# Side-chain edits in a minibinder against a bacterial transglutaminase-like domain-containing protein

Target sequence: MNDYLVSDTIVDWKAPEVRQKALDLTRSLAGDVDKARCLYEWVRDAIPHSNDVGMDVVTCTASGVLRHGTGICFAKSHLLAALLRAVGIPAGFCYQVLRLDPPVNNELVLHGFNCVYLATLNKWIRLDARGNTGSIDAQFSVEKEQLAFDMDPAAGEFIYETIFAAPVPSVVDKLRKYDSRKELWLDLPRAF

Starting binder sequence: GSEELEELLAAAKAVLAEALEEILAEVKGEETKRVAREVMERQRTVESVEEFKRLDEVTAKLTDLLREEDPELNKILRRAGRRMYNFFMNQ

In silico complex, binder last:
Amino acid sequence: MNDYLVSDTIVDWKAPEVRQKALDLTRSLAGDVDKARCLYEWVRDAIPHSNDVGMDVVTCTASGVLRHGTGICFAKSHLLAALLRAVGIPAGFCYQVLRLDPPVNNELVLHGFNCVYLATLNKWIRLDARGNTGSIDAQFSVEKEQLAFDMDPAAGEFIYETIFAAPVPSVVDKLRKYDSRKELWLDLPRAF
Amino acid sequence: GSEELEELLAAAKAVLAEALEEILAEVKGEETKRVAREVMERQRTVESVEEFKRLDEVTAKLTDLLREEDPELNKILRRAGRRMYNFFMNQ
Repeated sequence: MNDYLVSDTIVDWKAPEVRQKALDLTRSLAGDVDKARCLYEWVRDAIPHSNDVGMDVVTCTASGVLRHGTGICFAKSHLLAALLRAVGIPAGFCYQVLRLDPPVNNELVLHGFNCVYLATLNKWIRLDARGNTGSIDAQFSVEKEQLAFDMDPAAGEFIYETIFAAPVPSVVDKLRKYDSRKELWLDLPRAF
Repeated sequence: GSEELEELLAAAKAVLAEALEEILAEVKGEETKRVAREVMERQRTVESVEEFKRLDEVTAKLTDLLREEDPELNKILRRAGRRMYNFFMNQ
């Protein structure tokens, strides 16, 4: 459990702006479920996905996402984990493999989101703060999980069962390799 | 090129239209019907991927209404959206 509370160079919740944001959002809330819902919904709704809004900056660290006000799915998951950890809620990283449908792009791509431990419920839940647009409708739920993307095992899609305490290195490497989201978009992380 | 993008757009419009037809056959709420018909009408006149992406605002309104009214019908729209998203992931 301590590994899911660590502050590091990516999930840098000891950065003053990150810590202060987490406290500001949750100071009137008492329980971990309410705090987690509030922080999740804020990241989902207040930090636009870079591809949805055409922003070209590539963000990686939680403080970087907060400062630039945008990120792709992986970067937003880094911010959500940082905000949760800043208020003592264990948070990790989850990854999903999605197959793009024929006829255009029949390949497997990686999508990243979070897993959160709710001590009040003694339960891990998965949360996807990518951002809702069009038909994408990710929600906070302790009873019925609703991620941004449904999974089809028959198409080779799956969710990695491991809840990672740190963002996987292959994802971090890609986010650090490019200054331009347009360039990153052509070389996104793949299944590991 | 340009021919491949036109094929992608046509496929995306077909996926959306099919989902909306299925939703309209089952949905009961009048506001939800009205918004679903609006999405259907607007998608018919779409001629570019950029115009298609601009449907996201009215589609999000439909998503919100369906989530509250009939989550099973919302799954139809979410499945269609996933297929359409995949068509344009590399655009």

All structures and effects were computed rather than measured, with each effect obtained by comparing predicted interfaces.

## Helices 3 and 4 against the target's acidic residues

The binder was altered by p.Arg82Pro, and its predicted grip on the target was loosened. In the starting sequence, which remained the working design, Arg82 of helix 4 lay against the target's Leu98 and Phe149, hydrogen-bonded to the backbone of Arg99 and Asp150, and formed a salt bridge with Glu157. The mutant could not be placed on the target with confidence. Proline offers neither charge nor hydrogen-bond donors and tends to distort helices, so lost contacts and a disturbed helix may both have contributed.

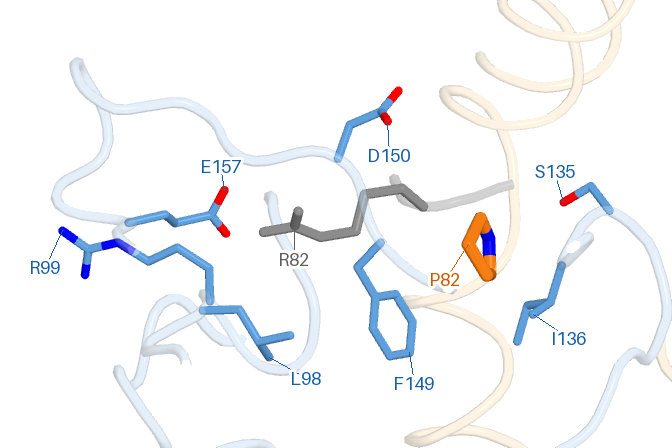
The p.Arg82Pro site, with the old side chain in gray, the new one in orange, and target residues including Leu98, Arg99, Phe149, Asp150 and Glu157 in blue. Here and below, any dashes link polar atoms that lie close in one sampled model; a bond that most other predictions lack is treated as absent in the text.

Against the working design, p.Arg67Leu with p.Arg82Asn was predicted to make a much poorer binder. Arg67, on helix 3, had rested on the target's Asp137 and Gln139 and formed a salt bridge with Asp137. No reliable binding mode emerged for the mutant. Each edit removed a positive charge paired with a target carboxylate, a plausible cause, although their shares of the loss could not be separated.

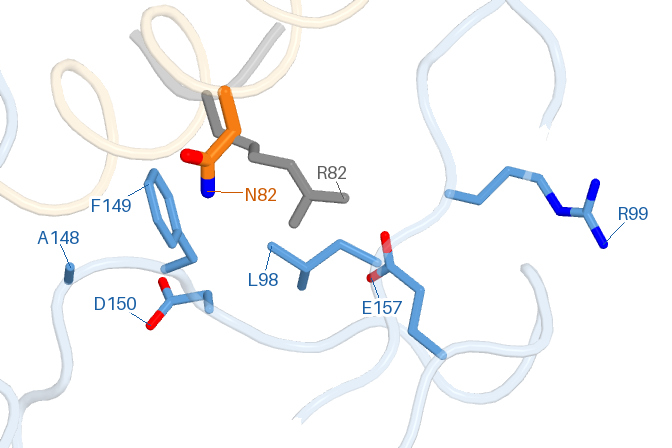
The p.Arg82Asn edit, with the mutant overlaid on the earlier design's pose beside target Leu98, Arg99, Phe149, Asp150 and Glu157.

Carrying p.Asn74Gln, the binder was expected to attach much more firmly. Both the old and the new amide at this helix 4 position hydrogen-bonded to the target's Asp137, and the binder's Thr63 gained packing against target Ser135. Glutamine's extra methylene may have let it reach the carboxylate with better geometry, but such small contact changes did not fully explain so large an effect. This mutant became the working design.

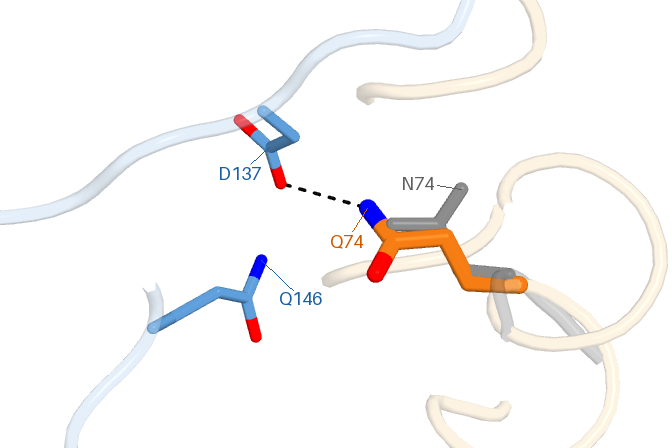
The p.Asn74Gln edit beside target Asp137 and Gln146.

## Helix 1, the connecting loops and the helical face

The mutant combining p.Leu8Ala and p.Asp70Ser was modelled as binding about as tightly as the working design. Shortening Leu8, on helix 1, removed its contact with the target's Val104, while loop position 70 had no stable contact as either residue. The binder's Ala60 also lost its packing on target Gly134. These small contacts appeared dispensable at this stage, and neither edit was kept.

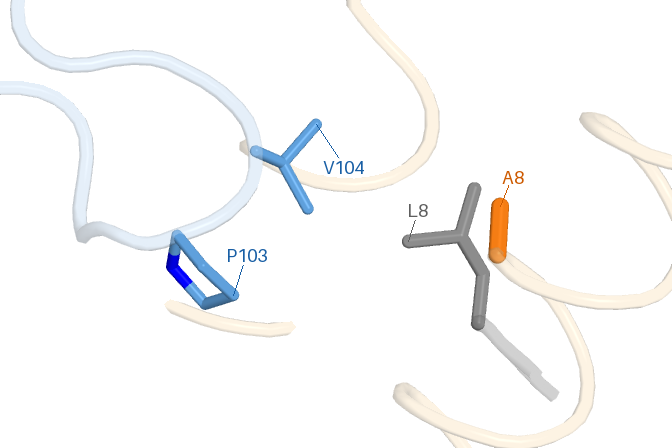
The p.Leu8Ala edit beside target Pro103 and Val104.

When p.Arg78Lys was evaluated, it came out behind the working design in predicted binding and was not retained. Arg78, on helix 4, had packed against the target's Gln146, hydrogen-bonded to the backbone of Leu147 and formed a salt bridge with Asp150. Lysine preserved only the salt bridge. The binder's Ala60 again left target Gly134, but that had been harmless in the preceding mutant. Positive charge alone therefore seemed insufficient at position 78, where arginine's broad guanidinium group could pack and donate hydrogen bonds in several directions.

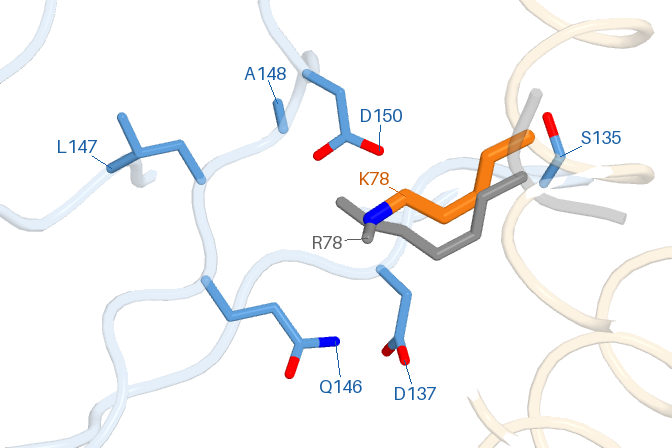
The p.Arg78Lys edit among target residues including Gln146, Leu147 and Asp150.

The edit p.Gly29Ser left the binder's computed grip essentially as it was. Neither glycine nor serine at this loop position made lasting contact with the target, so the added hydroxyl had no evident role in binding. The working design kept Gly29.

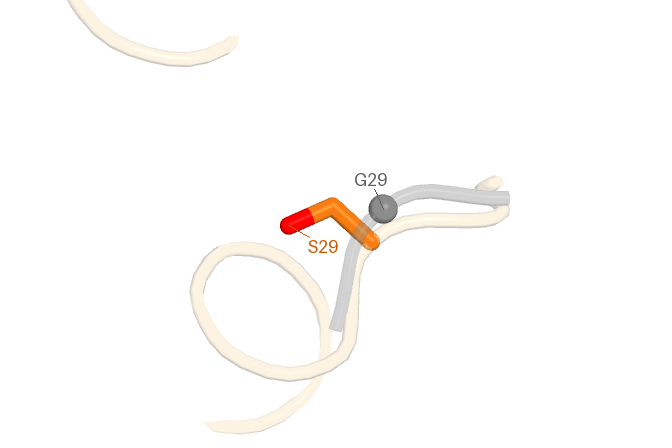
The p.Gly29Ser edit, with no target residue near enough to be drawn.

Relative to the working design, p.Val49Lys with p.Pro71Glu was predicted to give a better binder. Position 49, on helix 3, made no persistent target contact before or after. On helix 4, Pro71 had made none either, but Glu71 formed a salt bridge with the target's Lys144. Elsewhere, the binder's Leu5 gained packing on target Pro103, and its Leu8 on Pro102 and Pro103. Binder Arg82 lost contact with target Leu98, and binder Met89 lost its packing on target Leu100 and its backbone hydrogen bond to Trp185. The new charge pair was a plausible source of the gain, although neither edit was tried alone. Both were carried into the working design.

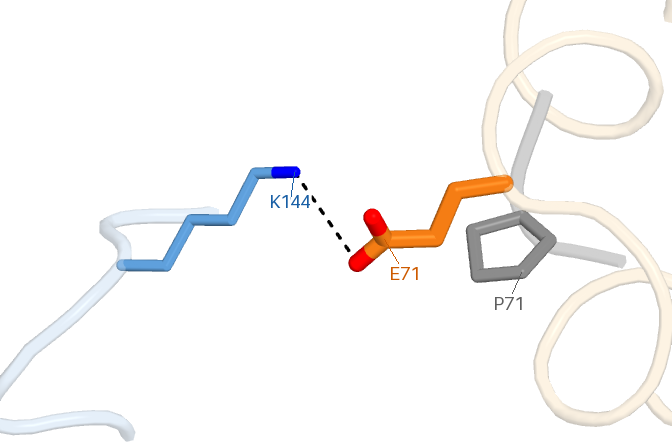
The p.Pro71Glu edit beside target Lys144.

## Helices 3 and 4 and the binder's C-terminal end

Carrying p.Gln74Met and p.Met89Asn, the binder was expected to attach far less firmly. In the working design, Gln74 hydrogen-bonded to the target's Asp137, while Met89, near the end of helix 4, now packed on target Asp52 and made a backbone hydrogen bond to Asn51. The mutant's position on the target was uncertain. Methionine cannot replace an amide's hydrogen bond to a carboxylate, and asparagine offers less packing surface than methionine, so either edit could have been responsible.

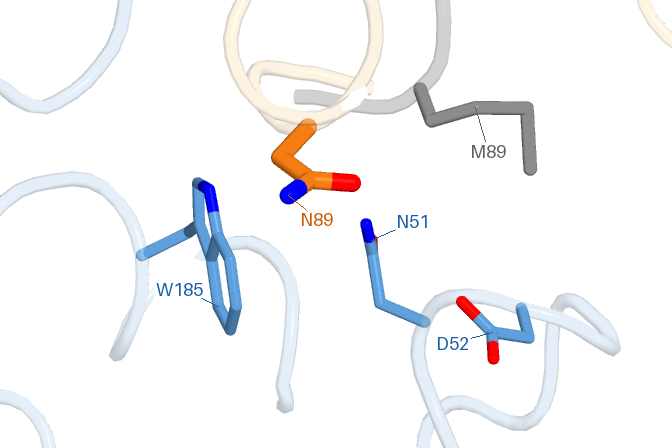
The p.Met89Asn edit beside target Asn51, Asp52 and Trp185.

The mutant with p.Asp56Gln and p.Arg83Lys was computed to bind about as tightly as the working design. On helix 3, Asp56 had hydrogen-bonded to the target's Thr133 and the backbone of Gly134, whereas Gln56 retained only the packing on Gly134. On helix 4, Arg83 had merely grazed target Asp101, but Lys83 formed a salt bridge with it. The binder's Tyr85 and Asn90 lost their hydrogen bonds to target Asn51, and Tyr85 gained a hydrogen bond to target Arg130 and packing on Ile136. Gains and losses may have cancelled, and the edits were not adopted.

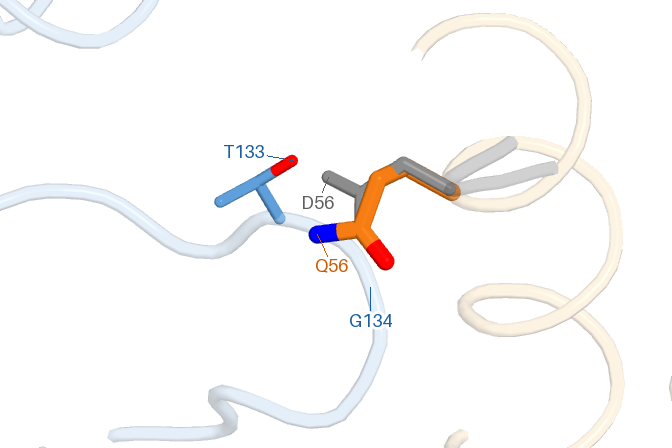
The p.Asp56Gln edit beside target Thr133 and Gly134.

When p.Arg78Tyr and p.Phe87Asn were evaluated together, the mutant fell far behind the working design in predicted binding. Arg78 had engaged the target's Gln146 and Asp150, and Phe87, also on helix 4, had rested on target Pro103. The model found no convincing placement for the mutant. Tyrosine could not supply the salt bridge, and asparagine lacked a ring to lay against proline. The earlier lysine result made position 78 a likely contributor without excluding position 87.

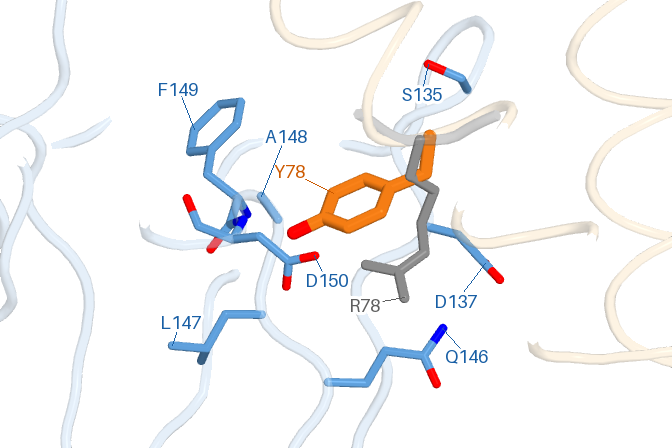
The p.Arg78Tyr edit among target residues including Gln146, Leu147 and Asp150.

The binder was altered by p.Phe87Tyr, and its modelled grip stayed about the same. Both aromatic rings packed on the target's Pro103. The ring apparently provided the contact, with the hydroxyl tolerated but adding no benefit, and Phe87 was retained.

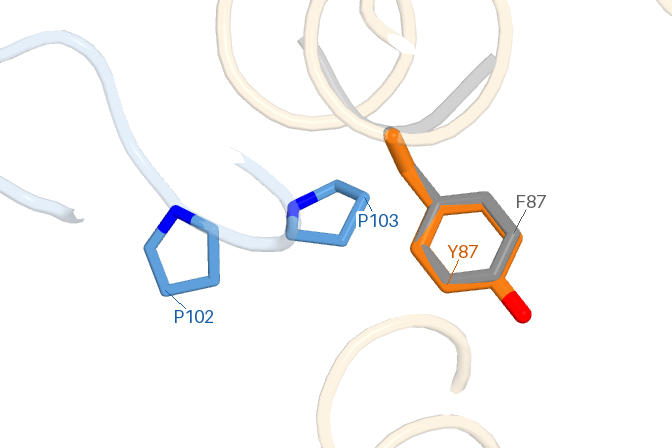
The p.Phe87Tyr edit beside target Pro102 and Pro103.

Against the working design, p.Lys53Asn with p.Arg78Ser was predicted to leave a much poorer binder. Lys53, on helix 3, had only brushed the target's Asp52, whereas Arg78 had packed on target Gln146 and paired with Asp150. No dependable complex was obtained. Serine is too short and lacks the charge to reproduce those arginine contacts, making it the likelier cause, although the edit at position 53 was not isolated.

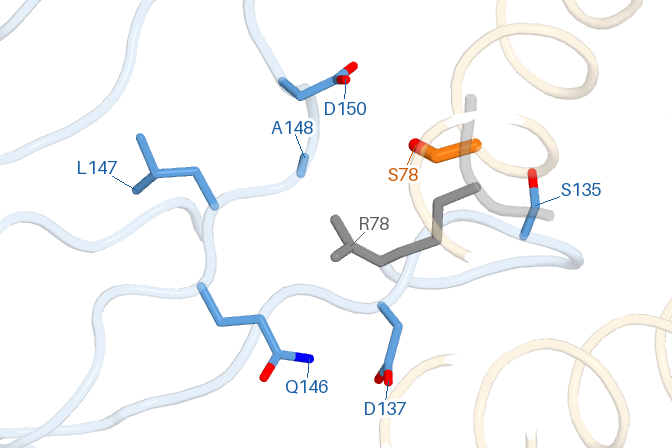
The p.Arg78Ser edit among target residues including Gln146, Leu147 and Asp150.

Carrying p.Lys75Val, the binder was expected to attach with roughly equal firmness. Lysine and valine at this helix 4 position each made only marginal contact with the target's Asp150. Unlike Arg78, Lys75 formed no salt bridge there, which probably explained why its charge was dispensable. The working design was unchanged.

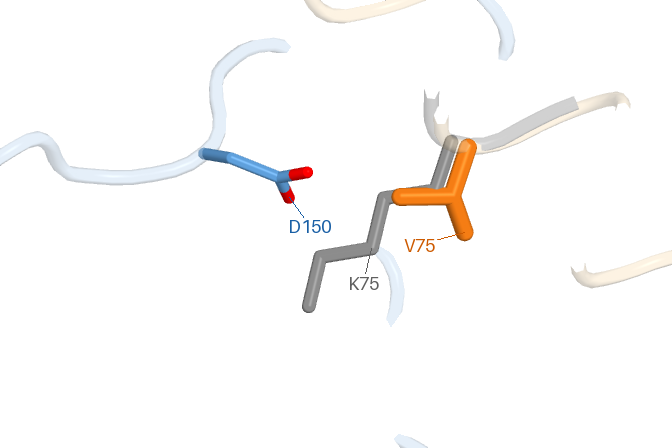
The p.Lys75Val edit beside target Asp150.

The mutant combining p.Thr59Ala and p.Asn90Ala was modelled as binding less tightly than the working design. Thr59, on helix 3, had lain against the target's Gly134 and Ser135, and alanine reached only Gly134. Asn90, in the binder's tail, had hydrogen-bonded to target Asn51 and Trp185 and packed on Val104 and Trp185; alanine kept only the Trp185 packing. The binder's Tyr85 and Met89 also lost their hydrogen bonds to target Asn51, and its Leu5 left target Pro103. Removing the amide may have loosened this end of the interface, but the loss could not be assigned to one edit.

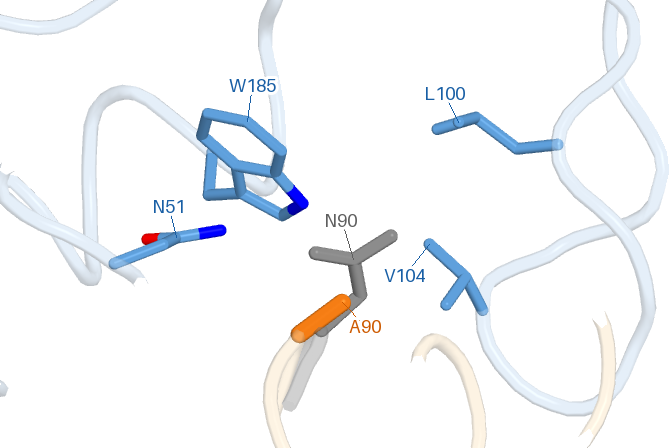
The p.Asn90Ala edit beside target Asn51, Leu100, Val104 and Trp185.

## The target's Gly134 and Pro103 loops

When p.Thr63Asn was evaluated, its predicted binding came out far behind that of the working design. Thr63, on helix 3, had hydrogen-bonded to the backbone of the target's Gly134 and packed on Ser135 and Asp137. Asparagine bonded to the backbone of both Thr133 and Gly134 but lost that packing. The binder's Asp56, Thr59 and Ala60 also lost contacts with target Thr133, Ser135 and Gly134, respectively. New contacts from binder Arg78 to target Ser135 and from binder Tyr85 to target Arg130 did not compensate. Compact, branched threonine probably seated the helix against this loop more closely than asparagine could.

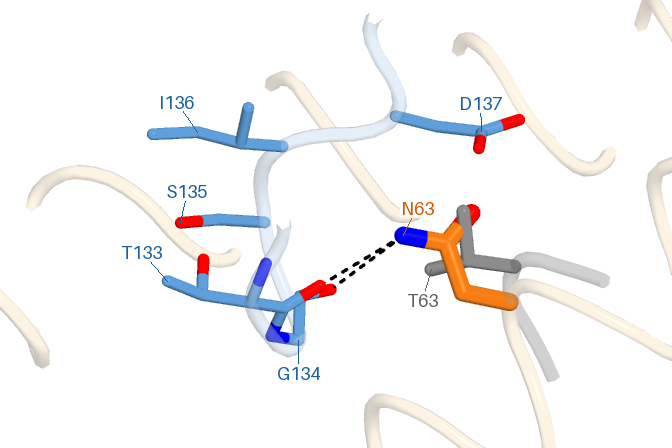
The p.Thr63Asn edit beside target residues Thr133 to Asp137.

The edit p.Leu8Phe greatly loosened the binder's computed grip. Leu8 had packed on the target's Pro102 and Pro103, whereas phenylalanine lay against Val104. The binder's Leu5 lost target Pro103, and its Asp56 and Tyr85 lost hydrogen bonds to the target's Gly134 backbone and Asn51, respectively. Binder Lys53 gained contacts with target Asn51 and Asp52, and binder Arg82 regained target Leu98. Since alanine had been tolerated at position 8 in an earlier background, excess bulk shifting the binder seemed a better explanation than a strict need for leucine.

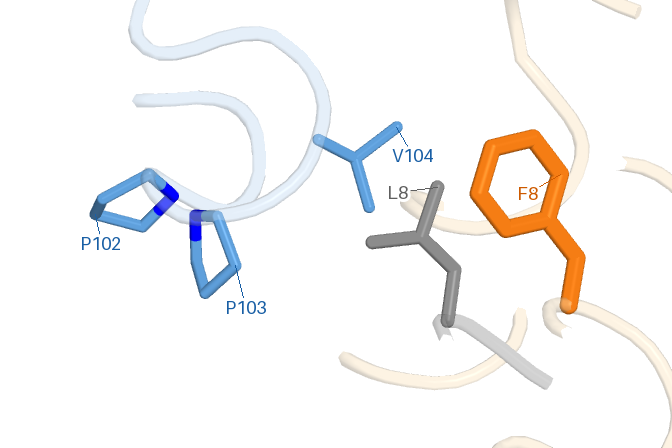
The p.Leu8Phe edit beside target Pro102, Pro103 and Val104.

## The complete interface

The best design carried p.Val49Lys, p.Pro71Glu and p.Asn74Gln. It was predicted to bind far better than the starting design, and its interface was modelled with confidence.

Final binder sequence: GSEELEELLAAAKAVLAEALEEILAEVKGEETKRVAREVMERQRTVESKEEFKRLDEVTAKLTDLLREEDEELQKILRRAGRRMYNFFMNQ

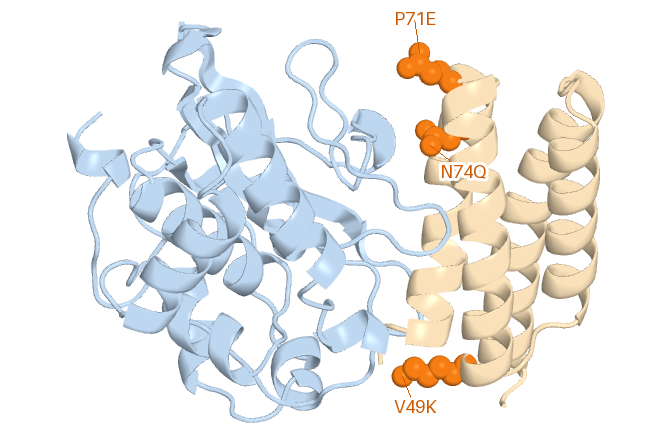
The whole final complex, with the target in pale blue, the binder in pale orange and the side chains that differ from the start as orange spheres.

The predictions favored a binder that met this target's exposed carboxylates with long, polar side chains. These were Arg78 at target Asp150, Arg82 at Glu157, and Gln74 with Arg67 at Asp137, although the evidence for Arg67 came only from a paired edit. Glu71, opposite target Lys144, supplied a complementary negative charge. The target's Gly134 loop was best matched by compact side chains on helix 3, above all Thr63. At its Pro102 and Pro103, the models favored modest aliphatic residues at binder positions 5 and 8 and accepted either phenylalanine or tyrosine at 87. More tentatively, they favored the binder's Met89 and Asn90 near target Asn51, Asp52 and Trp185.

Binder positions 29, 70 and 75 tolerated the substitutions tried. The predictions argued against replacing Arg78, even with lysine, against proline at 82 or phenylalanine at 8, and against trading the close packing of Thr63 for additional hydrogen bonding.